Designing a minibinder for a phage tail protein

The target is a phage tail protein from Paracoccaceae, possibly a single domain of it.

Target sequence: MKFVLVQSPTVWWPVTVRVPDDATPGKMSEQKLKVQFVIRDRDQTLDRQEEYAALETERERLAFEEDDMVSIIRGWDGVVDGNGNPVPFSEEMLRAAWKKAWFRLGVNLALQEILLGKEAQTGN

Starting binder sequence: MSEEEEEEINELFEEAEEEVKEKIEEAKKTGEPAEITVKDPKGVLLAEIHIYPKGSTIEAKVVLNLFRSNLISPENLRRLSEVLRQ

A model of the two together, with the target as the first chain:
């Protein structure tokens, strides 16, 4: 198979979210979904890192991080609401999910796997 | 990054490694997850270490701040990985 050069490649990647279990304090339940990520090239990555380094407050950094994830996530599959009904992907729903720490952790781990490979993780 | 900055980051990770050892033992005893953050001197996140007890052992996840990953050396990650395997 040949290398395919595309401007802004995307990838569907599995994401595991470890959610506190309502019934058992201290226990984590794993919830799984797939997320579609845009893959930045090296120059784009450096530009974002420079922009981040210029921020002066934690509020600015947290806002930057949220906007960044909104800019690179293009879809999801396997997200449901409290009634078990599918939640279609939208920016509004992504921002709502991003408010949950366990969702952010799951997405960040998945993105790290894509960009840095297995060696960036331990316990695998 | 200057050699002085590299040494400062290394020291922060060395301190985190000691805390990780303690949190691993606590998580095994309590059955509760544990979390350690590594921040630079300005309080900007560099890494999070999440520890999940699994019976008599633990599972660990290290998540880097990808906007700062250029500051974290492979040696820092290697050392941290060794601690987490114990």
């Amino acid at each position: 198979m040949k290398f395919v050069l595309v401007q802004s490649p995307t990838v569907w990647w599995p994401v595991t979210v470890r959610v506190p279990d309502d019934a058992t304090p201290g226990k984590m339940s794993e919830q799984k979904l797939k997320v579609q990520f845009v893959i930045r090239d090296r120059d784009q990555t450096l530009d974002r890192q420079e922009e981040y380094a210029a921020l002066e407050t934690e509020r600015e950094r947290l806002a930057f991080e949220e906007d960044d994830m909104v800019s690179i996530i293009r879809g999801w599959d396997g997200v449901v609401d409290g009634n078990g009904n599918p939640v279609p992907f939208s920016e509004e729903m992504l921002r709502a999910a991003w408010k949950k720490a366990w969702f952010r952790l799951g997405v960040n781990l998945a993105l790290q796997e894509i960009l840095l490979g297995k060696e960036a993780q331990t316990g695998n | 990054m200057s050699e002085e900055e590299e040494e400062e980051i290394n020291e922060l990770f060395e301190e985190a490694e000691e805390e990780v050892k303690e949190k691993i033992e606590e998580a095994k005893k309590t059955g509760e997850p544990a979390e350690i953050t590594v921040k630079d001197p300005k309080g900007v996140l560099l890494a999070e270490i999440h520890i999940y007890p699994k019976g008599s052992t633990i599972e660990a996840k290290v998540v880097l701040n990808l906007f700062r990953s250029n500051l974290i050396s492979p040696e820092n990650l290697r050392r941290l990985s060794e601690v987490l395997r114990q």

Every structure here, and every gain, loss or tie in binding, is computed rather than measured.

The first candidate changes the binder's Val44 to Ile and Asn70 to His. Val44, on a strand, rests against target Arg61, while Asn70, in a loop, grazes target Gln49. It would seem that the pair leaves predicted affinity higher. Ile44 keeps the Arg61 contact, and His70 both lies against Gln49 and hydrogen-bonds to it. The fuller contact may help, though neither mutation is tested alone. This becomes the working design.

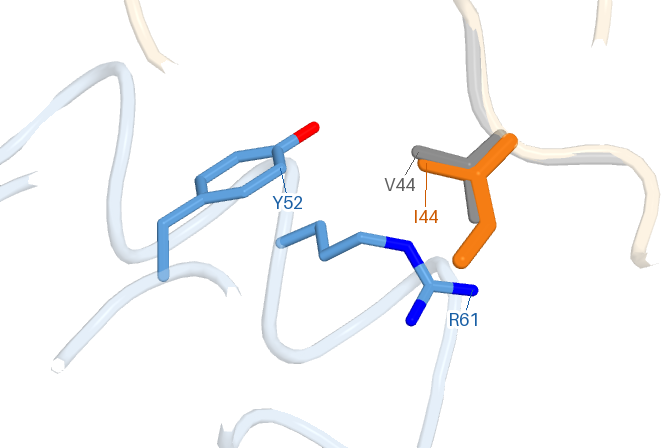
Val44 to Ile near target Tyr52 and Arg61, with the old side chain gray, the new one orange and target residues blue. Each close-up shows one of several predicted models, with close polar atoms joined by dashes; the text goes by what most predictions agree on, which may be fewer bonds.

Next comes Lys61 to Asn. This strand lysine touches target Leu109 and sits near the like charge of target Arg18. Carrying it, the binder is about unchanged in modelled binding. Asn61 keeps the Leu109 contact, so the repulsion it removes probably costs little. The working design stays.

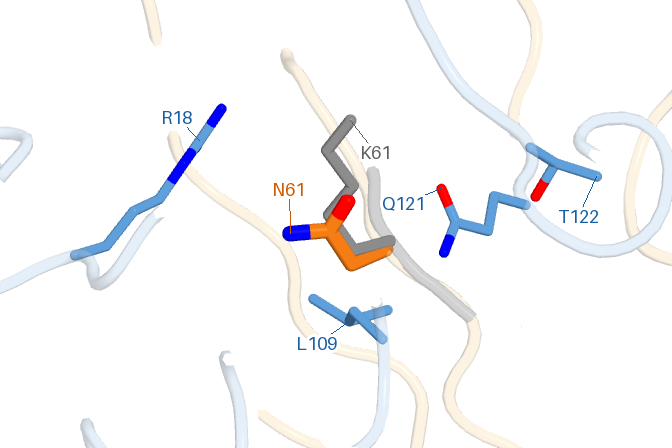
Lys61 to Asn, with target Arg18, Leu109, Gln121 and Thr122.

Now take Leu64 to Ala with Phe67 to Ala. Leu64 touches target Gln112 and bonds to it through the backbone, while Phe67 nestles among target Arg48, Tyr52, Phe64, Glu65 and Asp68. The variant's predicted affinity comes out far behind the working design's. No reliable bound arrangement emerges, plausibly because alanines cannot fill the space of these large nonpolar side chains.

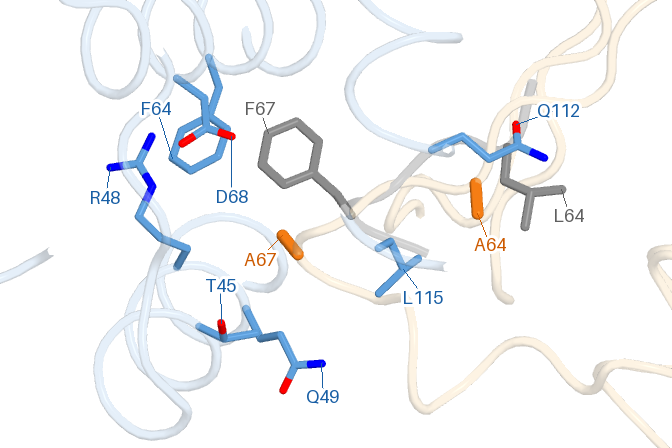
Leu64 to Ala and Phe67 to Ala, with target Arg48, Phe64, Asp68 and Gln112.

Another candidate pairs Ile58 to Gln with Arg85 to Leu. The backbone of Ile58 hydrogen-bonds to target Asn124, which Arg85 only brushes. Together they appear to leave computed affinity much lower. The binder has no dependable placement, and the modest original contacts do not explain why.

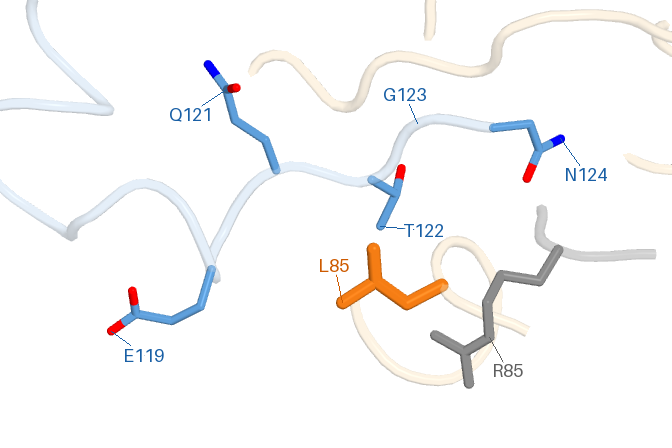
Arg85 to Leu, overlaid on the earlier design's pose, with target Glu119 and Gln121 through Asn124.

Consider His50 to Ile with Asn65 to Leu. His50 leans on target Leu105 from a strand, and Asn65 hydrogen-bonds to target Tyr52 from a loop. With these mutations, the binder is severely impaired in predicted binding. Its position becomes uncertain. Leucine cannot make the asparagine's side-chain bond, a possible cause, but Ile50 may share the blame.

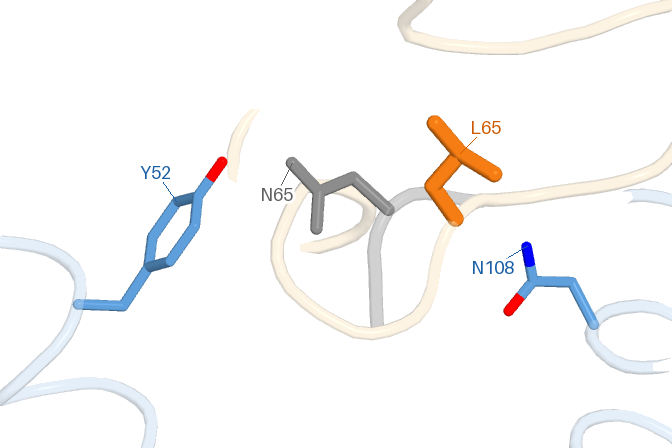
Asn65 to Leu, with target Tyr52 and Asn108.

Asn10 to Arg comes with Glu32 to Lys. The helical Asn10 has no lasting target contact, and Glu32 skims target Gly26. Expected affinity comes out about even with the working design. Arg10 and Lys32 are just as detached, which probably explains why their charges matter so little. Neither is kept.

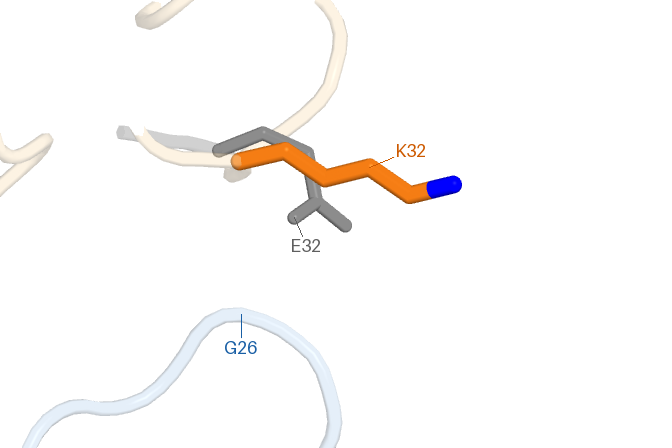
Glu32 to Lys, beside target Gly26.

The next candidate returns Ile44 to Val and changes Val62 to Ile. Ile44 touches target Arg61, and the backbone of Val62 bonds to target Gln112. It would seem that predicted affinity stays where it was. Both contacts survive these conservative swaps, and binder Lys54 now lies near the like charge of target Arg18. The working design is retained.

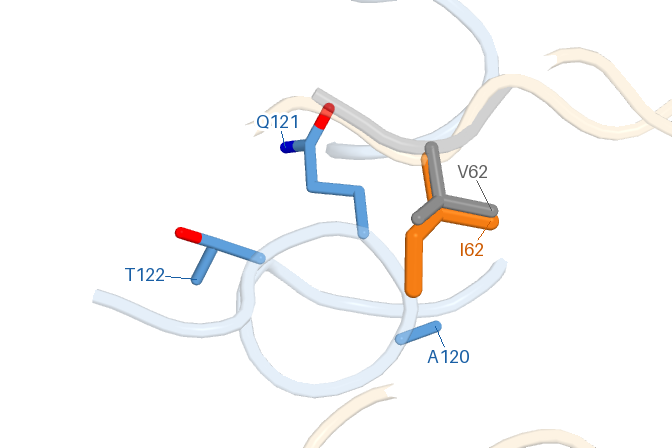
Val62 to Ile, with target Ala120, Gln121 and Thr122.

In the binder's loop, Leu66 to His joins His70 to Thr. Leu66 presses against target Leu111 and Gln112, while His70 bonds to target Gln49. Carrying both, the binder is impaired in modelled binding. His66 makes a backbone bond to Gln49 but gives up the leucine's packing, and Thr70 hardly reaches Gln49. Either loss of close fit could be responsible.

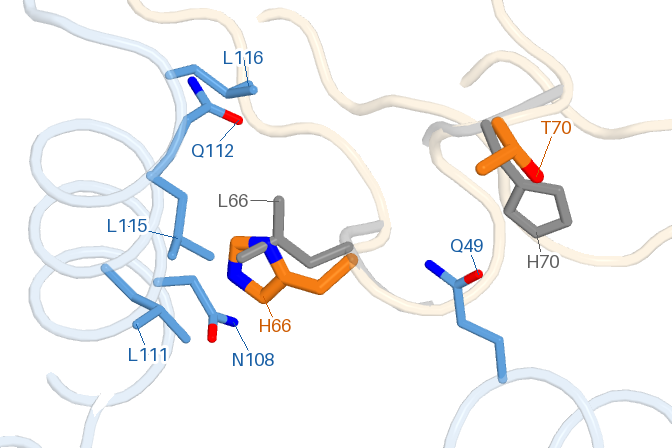
Leu66 to His and His70 to Thr, with target Gln49, Leu111 and Gln112.

Now come His50 to Met and Ala60 to Met. His50 contacts target Leu105, and Ala60 lightly meets target Thr122 and Gly123. The variant's computed affinity comes out roughly even. Met50 still covers Leu105, Met60 settles on Thr122, and binder Lys54 forms a salt bridge with target Glu30, while Ile58 loses its bond to target Asn124. Gains and losses may cancel, and neither mutation is adopted.

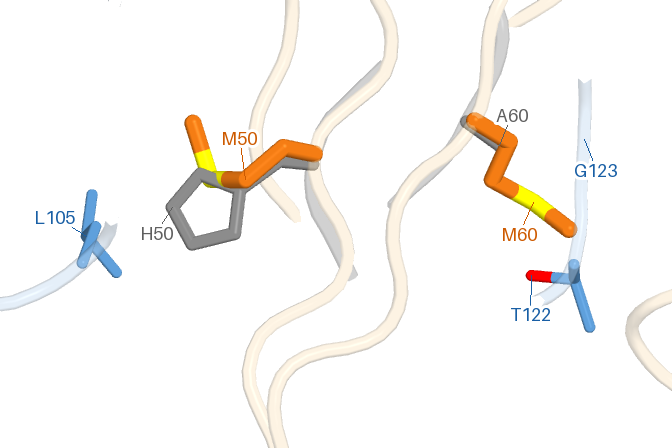
His50 to Met and Ala60 to Met, with target Leu105, Thr122 and Gly123.

Ile58 to Val shortens the strand residue whose backbone bonds to target Asn124. This appears to leave predicted affinity much as it was. Val58 scarcely contacts Asn124, suggesting that the bond is dispensable. The working design keeps Ile58.

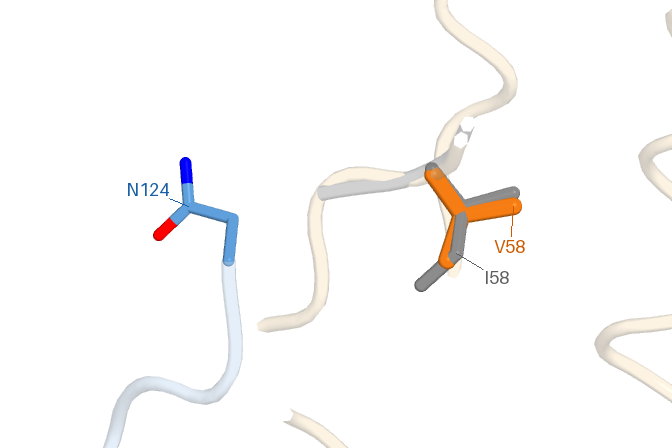
Ile58 to Val, beside target Asn124.

Next are Phe67 to Met and Ser69 to Lys. Phe67 fills the site around target Tyr52 and Phe64, and Ser69 grazes target Gln49. So altered, the binder is essentially unchanged in expected binding. Met67 keeps the ring's partners except target Glu65, and Lys69 reaches target Leu116. A bulky nonpolar chain can apparently stand in for the ring, although Lys69 may be compensating. The pair is set aside.

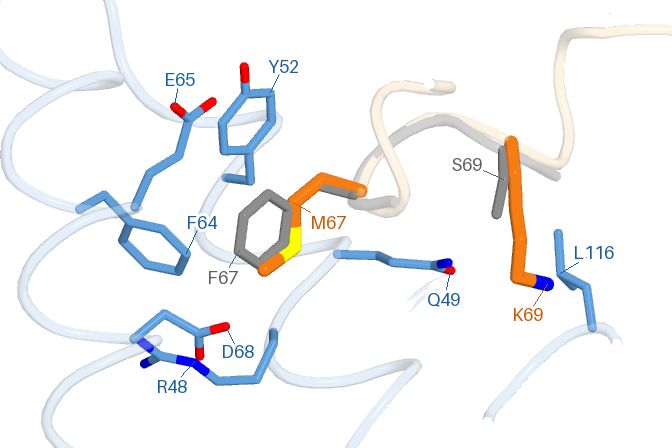
Phe67 to Met and Ser69 to Lys, with target Arg48, Gln49, Tyr52, Phe64 and Leu116.

His70 to Tyr replaces the ring that touches and hydrogen-bonds to target Gln49. Predicted affinity comes out level with the working design. Tyr70 lies against Gln49 without the bond, so ring contact may matter more here than hydrogen bonding. His70 stays.

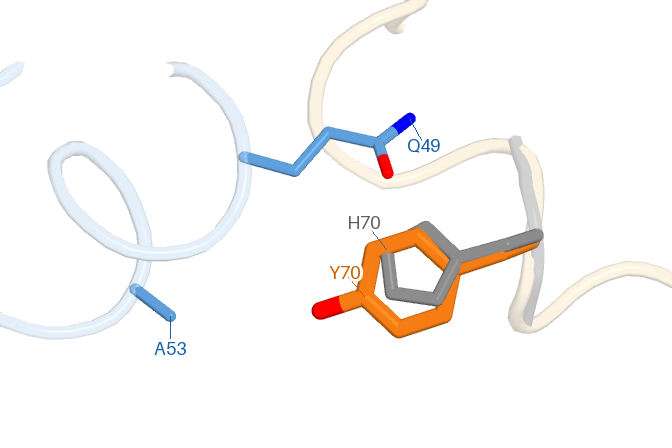
His70 to Tyr, with target Gln49 and Ala53.

Take Glu59 to Trp with Arg85 to Asp. Glu59 forms a salt bridge with target Arg18, though it is also near the like-charged target Glu30. Arg85 brushes target Asn124. The pair would seem to leave computed affinity far lower. Neither new residue holds a target contact, and binder Tyr52 loses its packing on Arg18. Disruption around Arg18 is a plausible cause, but both candidates that replace Arg85 fare badly, so it may matter too.

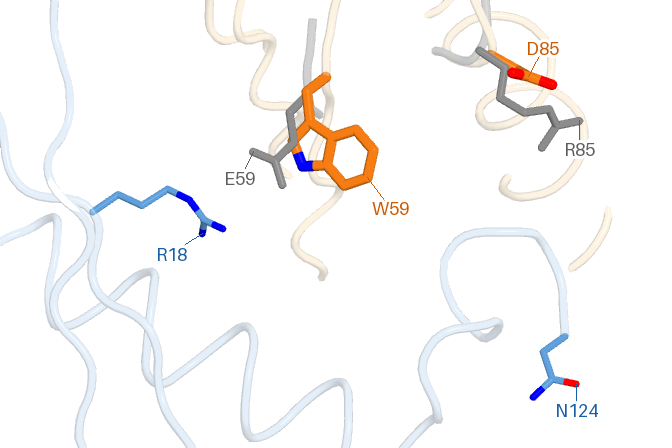
Glu59 to Trp and Arg85 to Asp, with target Arg18 and Asn124.

Val63 to Thr is combined with Leu66 to Ser. Val63 sits against Leu105, Asn108 and Leu109 on a target helix, and Leu66 against target Leu111 and Gln112. Carrying these, the binder is greatly impaired in predicted binding. Thr63 loses Leu105, and Ser66 trades its packing for a backbone bond to target Gln49. Both mutations put hydroxyls where nonpolar groups met leucines, and either could be costly.

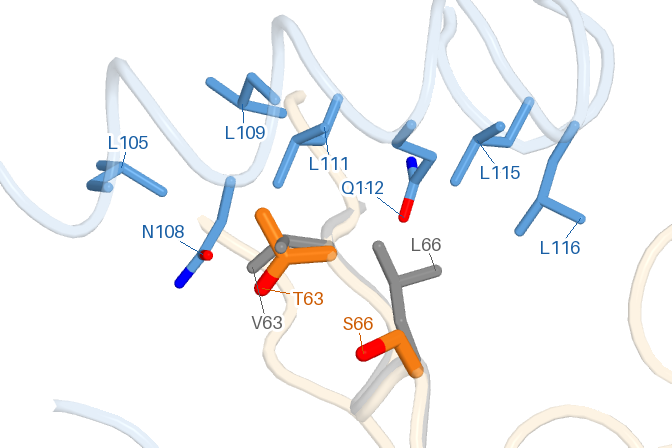
Val63 to Thr and Leu66 to Ser, with target Leu105, Asn108, Leu109, Leu111 and Gln112.

Val63 to Asn, on its own, alters the same contact with target Leu105, Asn108 and Leu109. This variant's modelled affinity comes out ahead. Asn63 still touches Leu105 and now hydrogen-bonds to Asn108, as does the backbone of binder Leu64. The amide likely pays for its burial by finding a polar partner. This is the new working design.

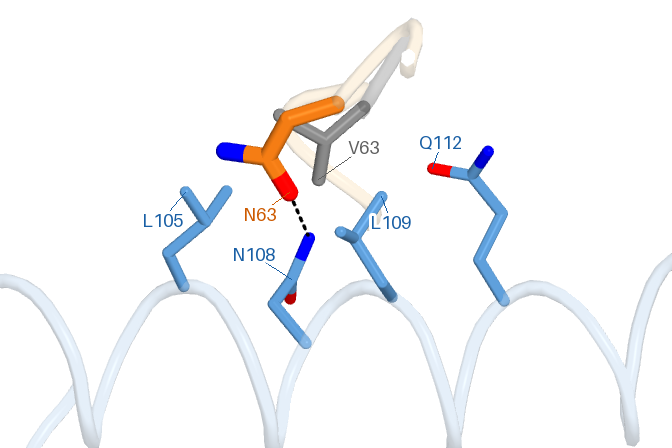
Val63 to Asn, with target Leu105, Asn108, Leu109 and Gln112.

Now the binder's Tyr52 to Asn accompanies Phe67 to Asn. That tyrosine covers target Arg18 and Met28, while Phe67 sits between the target's own Tyr52 and Phe64 and their neighbours. It would seem that predicted affinity ends up much lower. No trustworthy complex results, probably because small polar amides cannot replace the broad surfaces of the rings, though the separate costs are unknown.

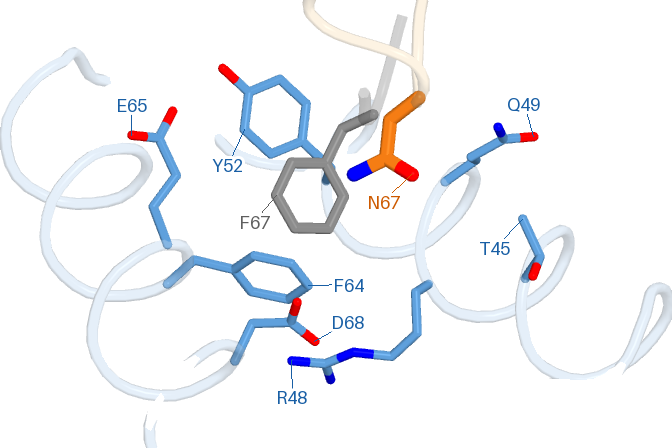
Phe67 to Asn, overlaid on the earlier design's pose, with target Arg48, Tyr52, Phe64, Glu65 and Asp68.

Asn63 to Thr changes the residue that touches target Leu105 and bonds to target Asn108. With it, the binder is sharply impaired in computed binding. Thr63 contacts target Leu105 and Leu109, but the bonds to Asn108 from both position 63 and Leu64 vanish. Since valine serves passably here, threonine may suffer from burying a hydroxyl without a partner.

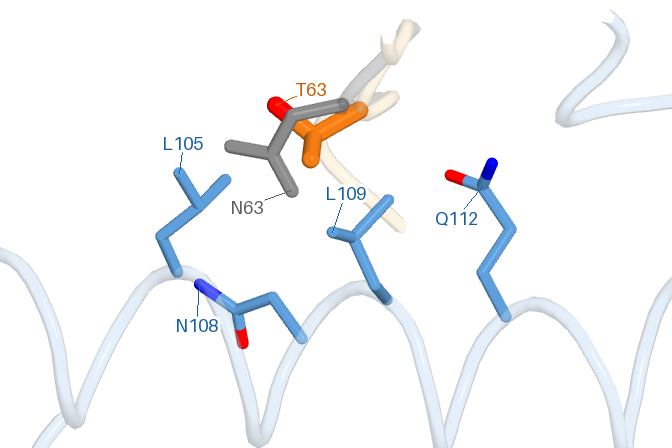
Asn63 to Thr, with target Leu105, Asn108, Leu109 and Gln112.

Ile49 to Val is paired with Val62 to Ile. Ile49 has no persistent target contact, and the backbone of Val62 bonds to target Gln112. Predicted affinity comes out ahead of the working design. Val49 remains out of contact, while Ile62 keeps its bond and adds one to the backbone of target Gln121. Binder Ile58 and Leu66 also gain backbone bonds, to target Asn124 and Gln49. The strand may be seated better, but Ile62 brought no gain in its earlier pairing, so Val49 or Asn63 may contribute. Both mutations are kept.

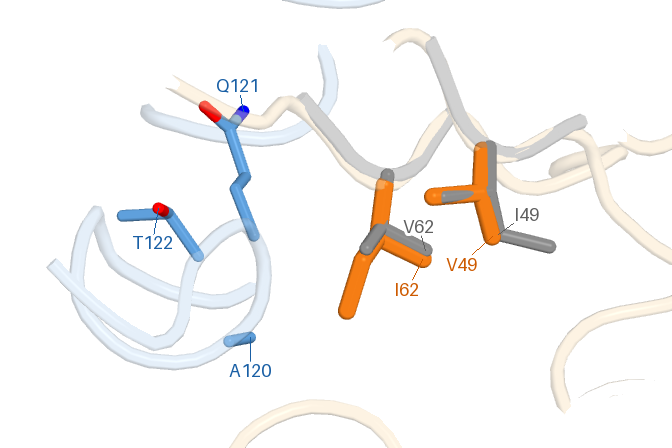
Ile49 to Val and Val62 to Ile, with target Ala120, Gln121 and Thr122.

That candidate is the best overall. It carries Ile44, Val49, Ile62, Asn63 and His70, has a confidently modelled interface, and is predicted to bind far better than the starting design.

Final binder sequence: MSEEEEEEINELFEEAEEEVKEKIEEAKKTGEPAEITVKDPKGILLAEVHIYPKGSTIEAKINLNLFRSHLISPENLRRLSEVLRQ

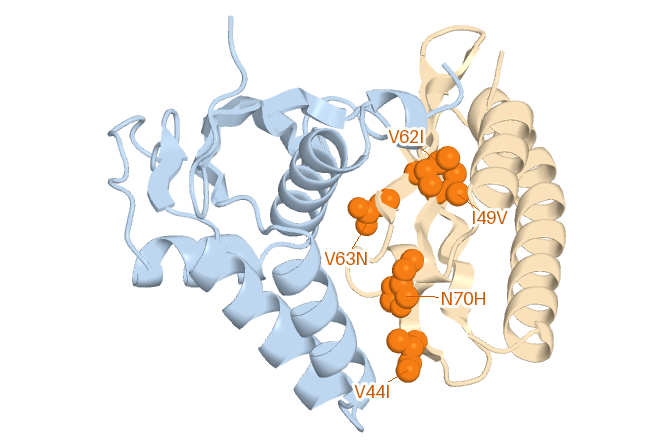
The final complex, with the target pale blue, the binder pale orange and side chains that differ from the start as orange spheres.

For this target, the predictions favor an interface carried by the binder's strand and loop from position 62 to 70. Backbone bonds at 62 and 64 engage target Gln112, Gln121 and Asn108. Position 63 does best with asparagine, which bonds to target Asn108. The loop appears to want Asn65 facing target Tyr52, leucine at 66 against target Leu111, a large nonpolar residue at 67 beside target Phe64, and a ring at 70 on target Gln49. Binder Tyr52, over target Arg18 and Met28, also looks worth keeping.

The predictions argue against threonine at 63. Less certainly, because the mutations came in pairs, they disfavor polar residues at 66, small ones at 52, 64 or 67, leucine at 65, and replacing Glu59 or Arg85. Changing charge at 10, 32 or 61 offers no apparent benefit.